Target: DUF5659 domain-containing protein, from Bacteria.

Target sequence (possibly a single domain): MKKPLAFHDIYCVAFADLKGIPIKLTREGNRVIFLLPDEPNTYRVLGEFNNNPSLPLLDFVTHLKKIRAQMIALRG

Starting nanobody, numbered sequentially along the chain: QVQLVESGGGLVQAGGSLRLSCAASGFTISSYHAYWYRQAPGKEREWVAAITDEDDRTRYADSVKGRFTISRDNAKNTVYLQMNSLKPEDTAVYYCNVFNPRSAFGEDNYWGQGTQVTVSA

This is the structural model for those sequences.
Amino acid sequence: MKKPLAFHDIYCVAFADLKGIPIKLTREGNRVIFLLPDEPNTYRVLGEFNNNPSLPLLDFVTHLKKIRAQMIALRG
Amino acid sequence: QVQLVESGGGLVQAGGSLRLSCAASGFTISSYHAYWYRQAPGKEREWVAAITDEDDRTRYADSVKGRFTISRDNAKNTVYLQMNSLKPEDTAVYYCNVFNPRSAFGEDNYWGQGTQVTVSA
Repeated sequence: MKKPLAFHDIYCVAFADLKGIPIKLTREGNRVIFLLPDEPNTYRVLGEFNNNPSLPLLDFVTHLKKIRAQMIALRG
Repeated sequence: QVQLVESGGGLVQAGGSLRLSCAASGFTISSYHAYWYRQAPGKEREWVAAITDEDDRTRYADSVKGRFTISRDNAKNTVYLQMNSLKPEDTAVYYCNVFNPRSAFGEDNYWGQGTQVTVSA
């Protein structure tokens, strides 16, 4: 099993979630970190995010709210 | 001041090789994931290769796997892309991008200006 990529950035993670990348959350001390699979599709999607993509705005907001809710639930 | 500067592009015949460099100043590149992208005229920018910030894991797009190698020299604060067995379809502007995975709001996401690679038949 490949070691996952670890991120703190909720915005790139919400975009990845919208694109179908499986997102896992874990607690590290008082912080939540986001774990993405270390696979070519993840890097492609992150590259799309970094290149200022066009996307359905409310779909992104939906995914951002979902990820935020999961983060809050894990942190307490 | 933070800068990423690509170099090493040029005109080369098919089957040839080029080595691209991405030199960082104003920050330590070893703390960042580093990526190479390329954009051909009239096409969207596409991911080519990546190297992770600590354990130097590398990944490649299928179209370049086996021909391109990404590497990092932390002493020179530079990321490289070794391109072998070049094909005309590799013709593009190549961009270096770095991203701090510990950035919470995308503050540490930097792009270079790009370097042209032209592969002739």

All structures and binding effects described here were computed rather than measured.

## Candidate 1: T52N, N97P

Applied to the starting nanobody, the initial reference, T52N and N97P were predicted to disfavor binding strongly. Binder T52 in CDR2 had only grazed target L5, while N97 in CDR3 had hydrogen-bonded to target N50. No reliable pose emerged. Proline cannot donate that bond and may have distorted the loop's base.

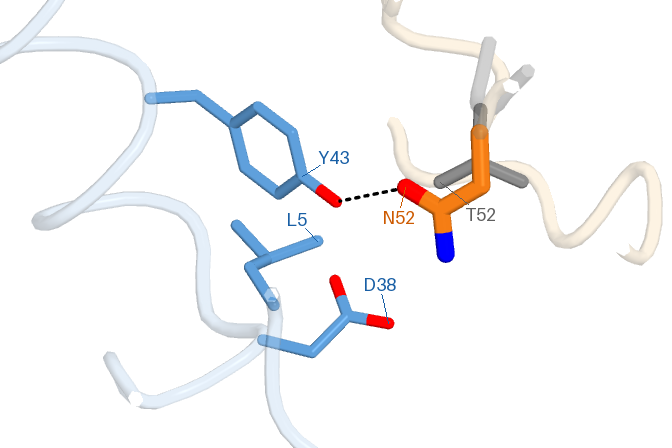
T52N near target L5, D38 and Y43, with the old side chain gray, the new one orange and target residues blue. Only one of the repeated predictions is pictured each time, with dashes for its possible hydrogen bonds; a bond that most other predictions lack is treated as absent in the text.

## Candidate 2: S103N, G106R

With S103N and G106R in CDR3, predicted affinity stayed put. Binder position 103 remained marginal, R106 reached target N52, and binder F99 and A104 gained packing on target C12. The added contacts brought no evident benefit, and the reference stood.

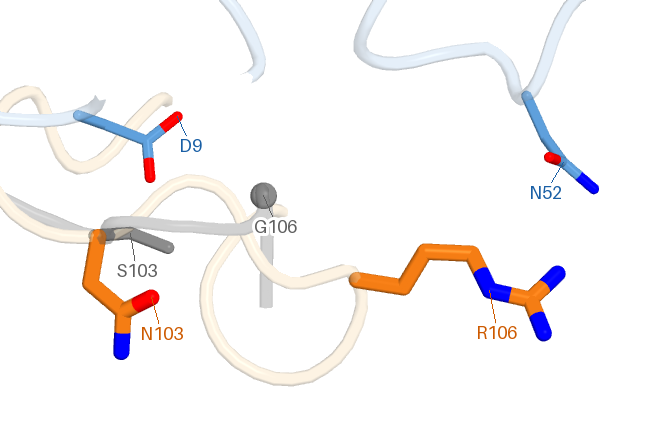
G106R and S103N near target D9 and N52, with the old binder overlaid on the new pose.

## Candidate 3: H33F, F99Y

When H33F and F99Y were made, modelled recognition continued essentially unaltered. In CDR1, the more hydrophobic F33 lay against target L5 and F7, where histidine had only brushed L5. Binder Y99 kept the contact with target F7 and added a hydrogen bond to D9. Neither mutation was kept.

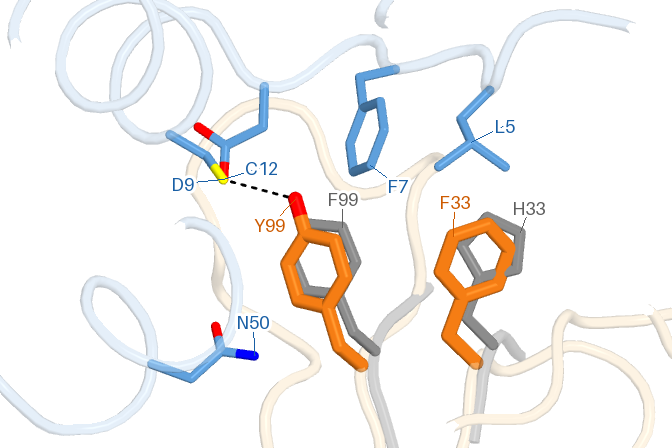
F99Y and H33F with target L5, F7, D9, C12 and N50.

## Candidate 4: R59I, F105H

For R59I with F105H, the computed verdict was an equivalent binder, leaving the reference unchanged. In CDR2, R59 had formed a salt bridge with target D38 but sat near the like-charged K2. Isoleucine traded both for packing against target E39, P40 and Y43, perhaps an even exchange. In CDR3, H105 largely lost phenylalanine's contact with target Y11.

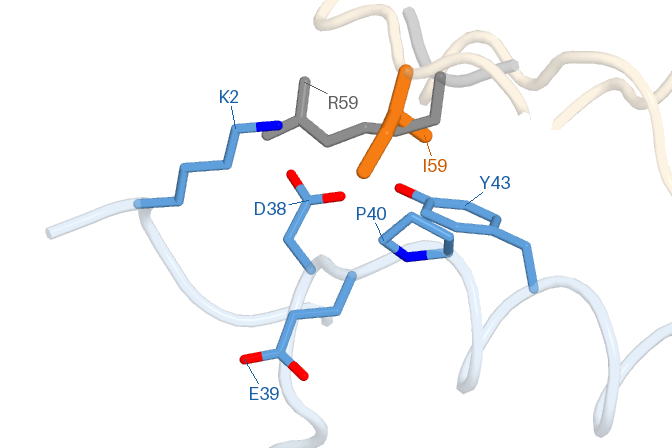
R59I with target K2, D38, E39, P40 and Y43.

## Candidate 5: R59N, S103M

R59N and S103M were tried, and predicted affinity was maintained. Binder N59 hydrogen-bonded to target D38 and rested against P40 and Y43, while binder M103 stayed peripheral. The salt bridge from R59 again looked dispensable. Neither mutation was adopted.

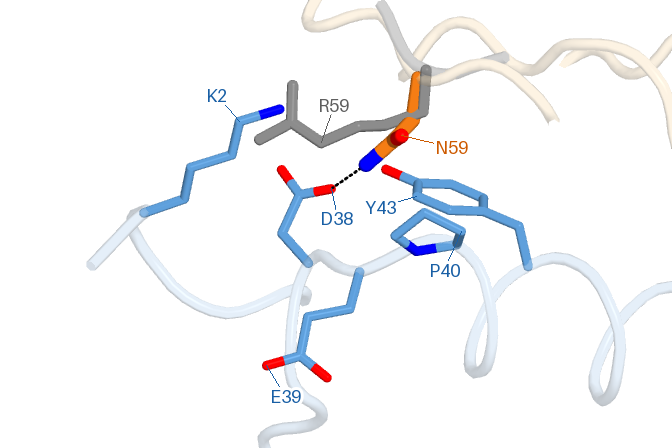
R59N with target K2, D38, E39, P40 and Y43.

## Candidate 6: P101T, R102Y

Applied to the reference, P101T and R102Y in CDR3 disfavored predicted binding and were dropped. Binder P101 had contacted target F7 and shared a backbone hydrogen bond with H8, which binder R102 only skimmed. The variant could not be placed reliably, leaving the cause uncertain.

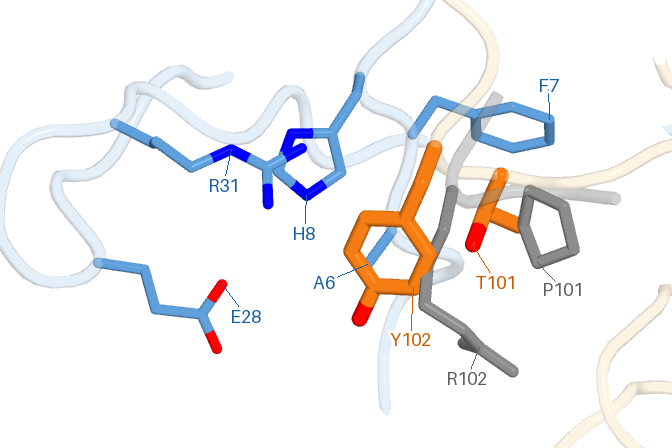
P101T and R102Y with target A6, F7, H8, E28 and R31.

## Candidate 7: A104L, E107K

With A104L and E107K in CDR3, predicted affinity increased. Alanine had hovered beside target H8 through Y11, whereas the longer leucine settled against H8. Binder position 107 had no stable contact before or after its charge reversal. Better packing was a plausible explanation, but neither mutation was tested alone. Both entered the reference.

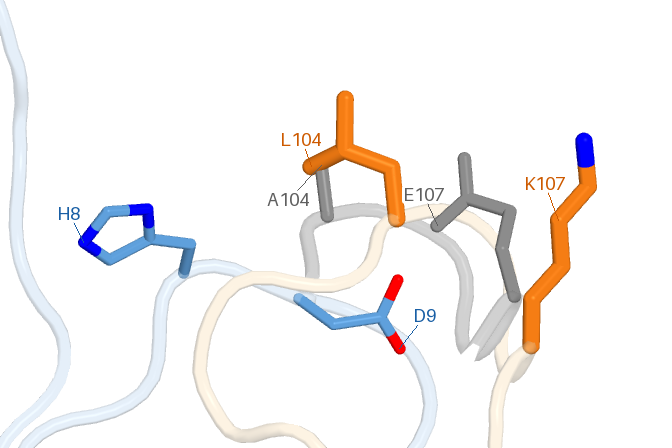
A104L and E107K with target H8 and D9.

## Candidate 8: F99W, P101E

When F99W and P101E were made, modelled recognition hardly changed. The larger W99 reached target L46 and N50 as well as F7 and C12, and binder E101 hydrogen-bonded to target H8 and D9. Possibly offsetting this, binder L104 left target H8, and binder F105 and G106 lost backbone hydrogen bonds to D9. The reference stood.

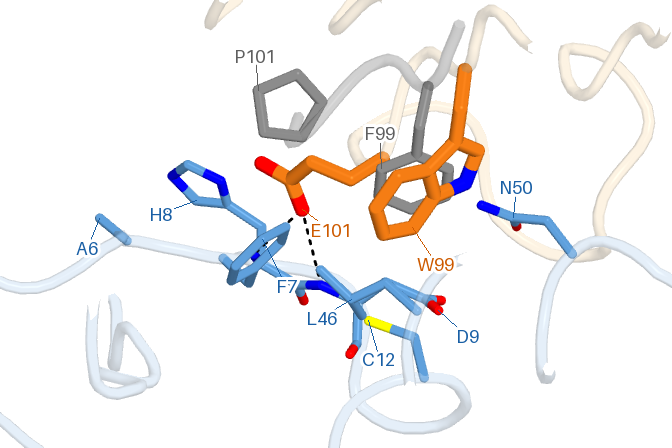
P101E and F99W with target residues including F7, H8, D9, L46 and N50.

## Candidate 9: R57E, F99S

For R57E with F99S, the computed verdict was an equivalent binder. In CDR2, E57 gave up arginine's salt bridge with target D38 and hydrogen bond to the K3 backbone. The small binder S99 lost target F7 and C12. Relief of repulsion near K3 may have compensated, but the contacts did not fully explain the tolerance. Neither mutation was kept.

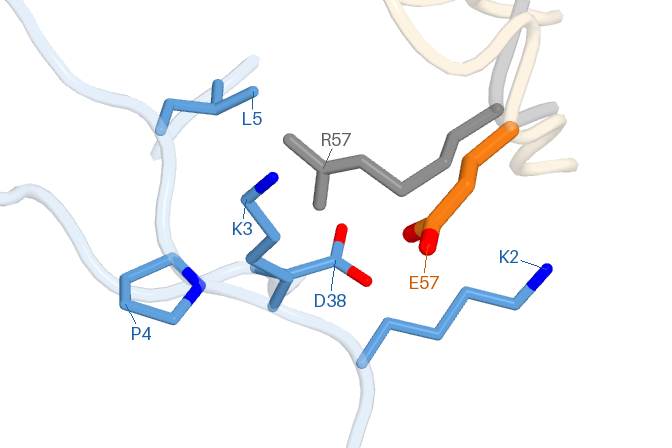
R57E with target K2, K3, P4, L5 and D38.

## Candidate 10: Y35R, R57Y

Y35R and R57Y were tried, and predicted affinity worsened sharply, with no dependable pose. In CDR1, a charged chain replaced the ring that had rested on target Y43, while binder Y57 could not keep the salt bridge to target D38. Either could have been responsible, and both were discarded.

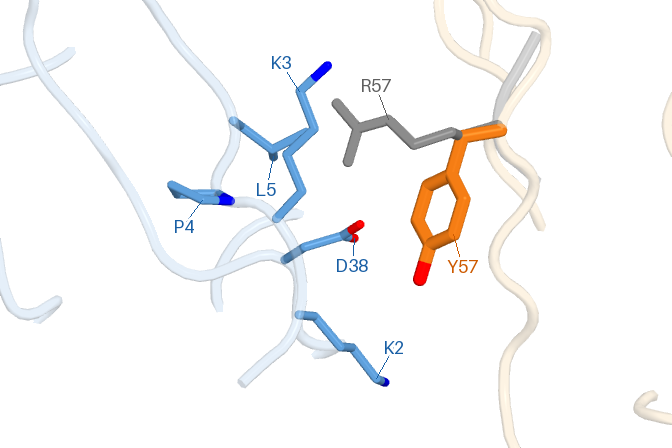
R57Y overlaid on the earlier pose, with target K2, K3, P4, L5 and D38.

## Candidate 11: P101I, F105K

Applied to the reference, P101I and F105K strongly disfavored predicted binding and were rejected. Binder P101 and F105 had lain against target F7 and Y11, respectively. Losing a rigid residue and an aromatic one together may have unsettled CDR3, though there was no trustworthy pose to check.

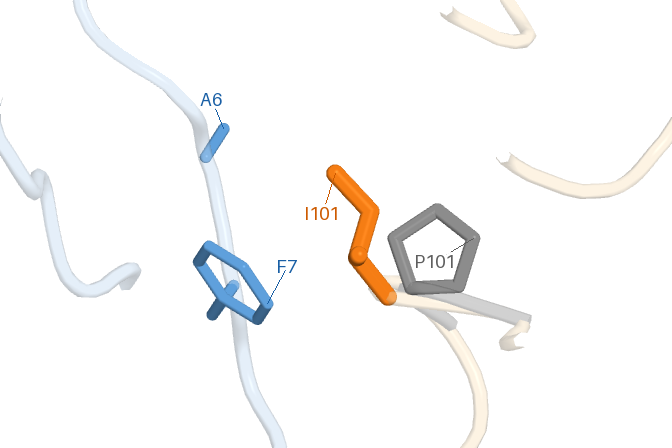
P101I with target A6 and F7.

## Candidate 12: R57D, R59W

With R57D and R59W, predicted affinity decreased steeply, and the reference stood. Both binder arginines had formed salt bridges with target D38. Removing both, while adding an acid and a bulky ring nearby, may have spoiled the fit, but the variant's placement was uncertain.

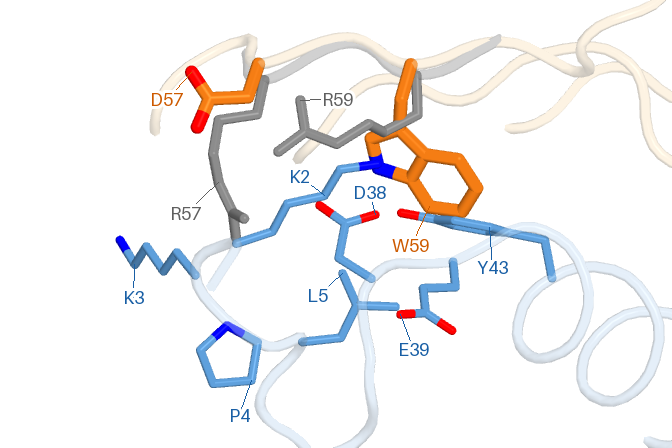
R59W and R57D overlaid on the earlier pose, with target residues including K2, K3, D38 and Y43.

## Candidate 13: R59G, P101E

When R59G and P101E were made, modelled recognition improved greatly. Binder G59 only brushed target Y43, and E101 held no stable contact. The pose shifted, and binder Y35 took over from framework Y37 in hydrogen-bonding to the backbone of target Y43 and G47. Removing a long side chain may have let the target helix settle differently, although the mutations were not separated. Both entered the reference.

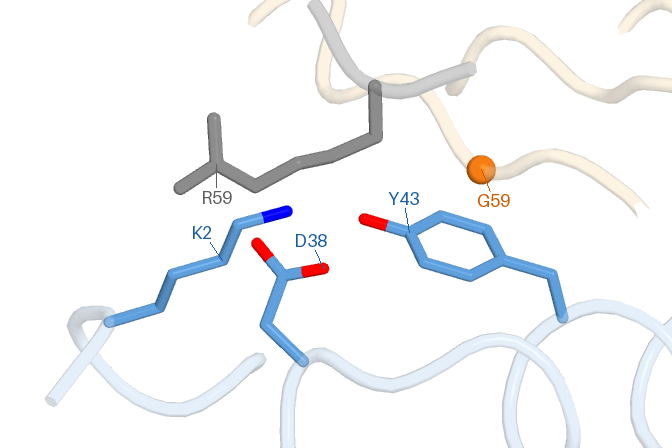
R59G with target K2, D38 and Y43.

## Candidate 14: G59L, S103N

For G59L with S103N, the computed verdict was a badly impaired binder without a reliable pose. Binder S103 had only grazed target N50. Leucine may have crowded target Y43 in the shifted arrangement, although S103N could not be cleared. Neither was kept.

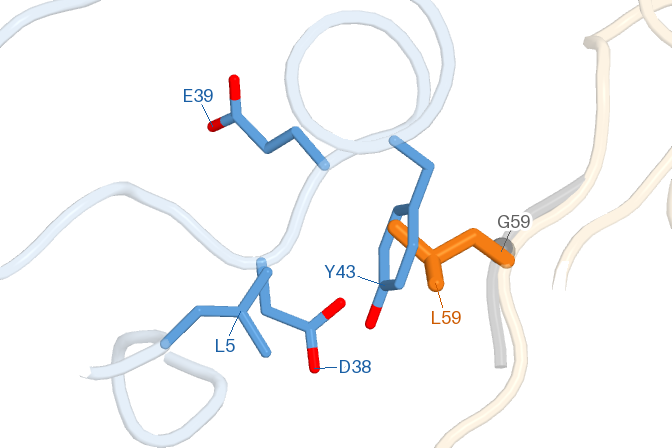
G59L overlaid on the earlier pose, with target L5, D38, E39 and Y43.

## Candidate 15: S31T, G59R

S31T and G59R were tried, and predicted affinity worsened greatly. Position 31 in CDR1 made no stable contact either way. The restored arginine again met target K2, D38 and Y43, and the pose shifted, with binder Y37 replacing Y35 at target G47. This suggested that the reference, which was retained, owed its pose to glycine.

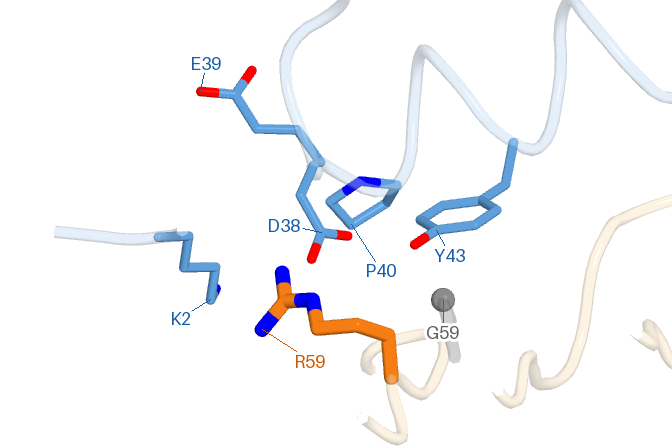
G59R with target K2, D38, E39, P40 and Y43.

## Candidate 16: H33V, F99Y

Applied to the reference, H33V and F99Y strongly disfavored predicted binding. The shorter V33 lost target L46, and binder Y99 contacted target F49 and N50 while leaving L46 and G47. Binder Y35 again ceded G47 to Y37, suggesting that G59 could not hold the arrangement without supporting packing. Both mutations were dropped.

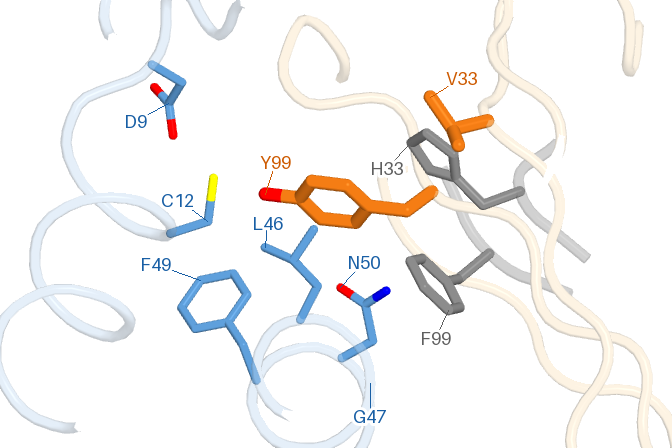
F99Y and H33V with target residues including L46, G47, F49 and N50.

## What the predictions favored

The best design was candidate 13, carrying R59G, P101E, A104L and E107K. It was predicted to bind far better than the start, with moderate confidence in its interface.

Final sequence: QVQLVESGGGLVQAGGSLRLSCAASGFTISSYHAYWYRQAPGKEREWVAAITDEDDRTGYADSVKGRFTISRDNAKNTVYLQMNSLKPEDTAVYYCNVFNERSLFGKDNYWGQGTQVTVSA

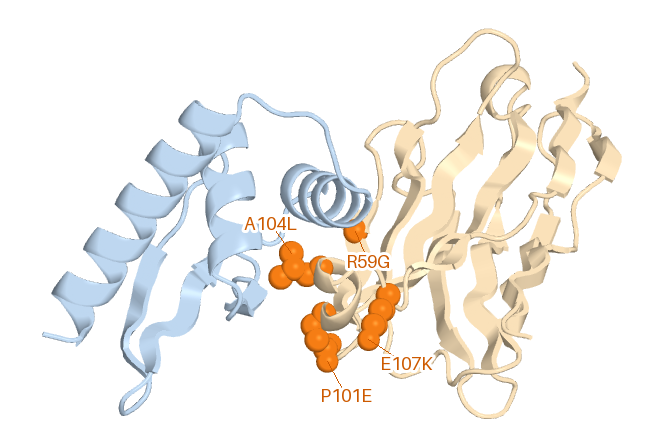
The final complex, with the target pale blue, the binder pale orange and side chains differing from the start as orange spheres.

The predictions favored aromatic packing along the target's helical stretch from P40 to N51. Binder Y35 was central, offering a ring and hydrogen bonds to the backbone of target Y43 and G47. Binder W47, A50, T52, R57 and T58 also surrounded Y43, with R57 forming a salt bridge to target D38. Binder H33 and F99 covered target L46, and hydrophobic L104 met target F49. Polar groups on binder N97, N109 and W111 hydrogen-bonded to target N50 or N51.

In this pose, the predictions favored glycine at binder position 59 and keeping H33, Y35 and F99. They disfavored combinations that put bulk back at 59 or pulled the rings at 33 and 99 away from target L46. Extra contacts around target F7 and D9 were no guarantee of improvement, and the largest predicted gain came with a reseated helix.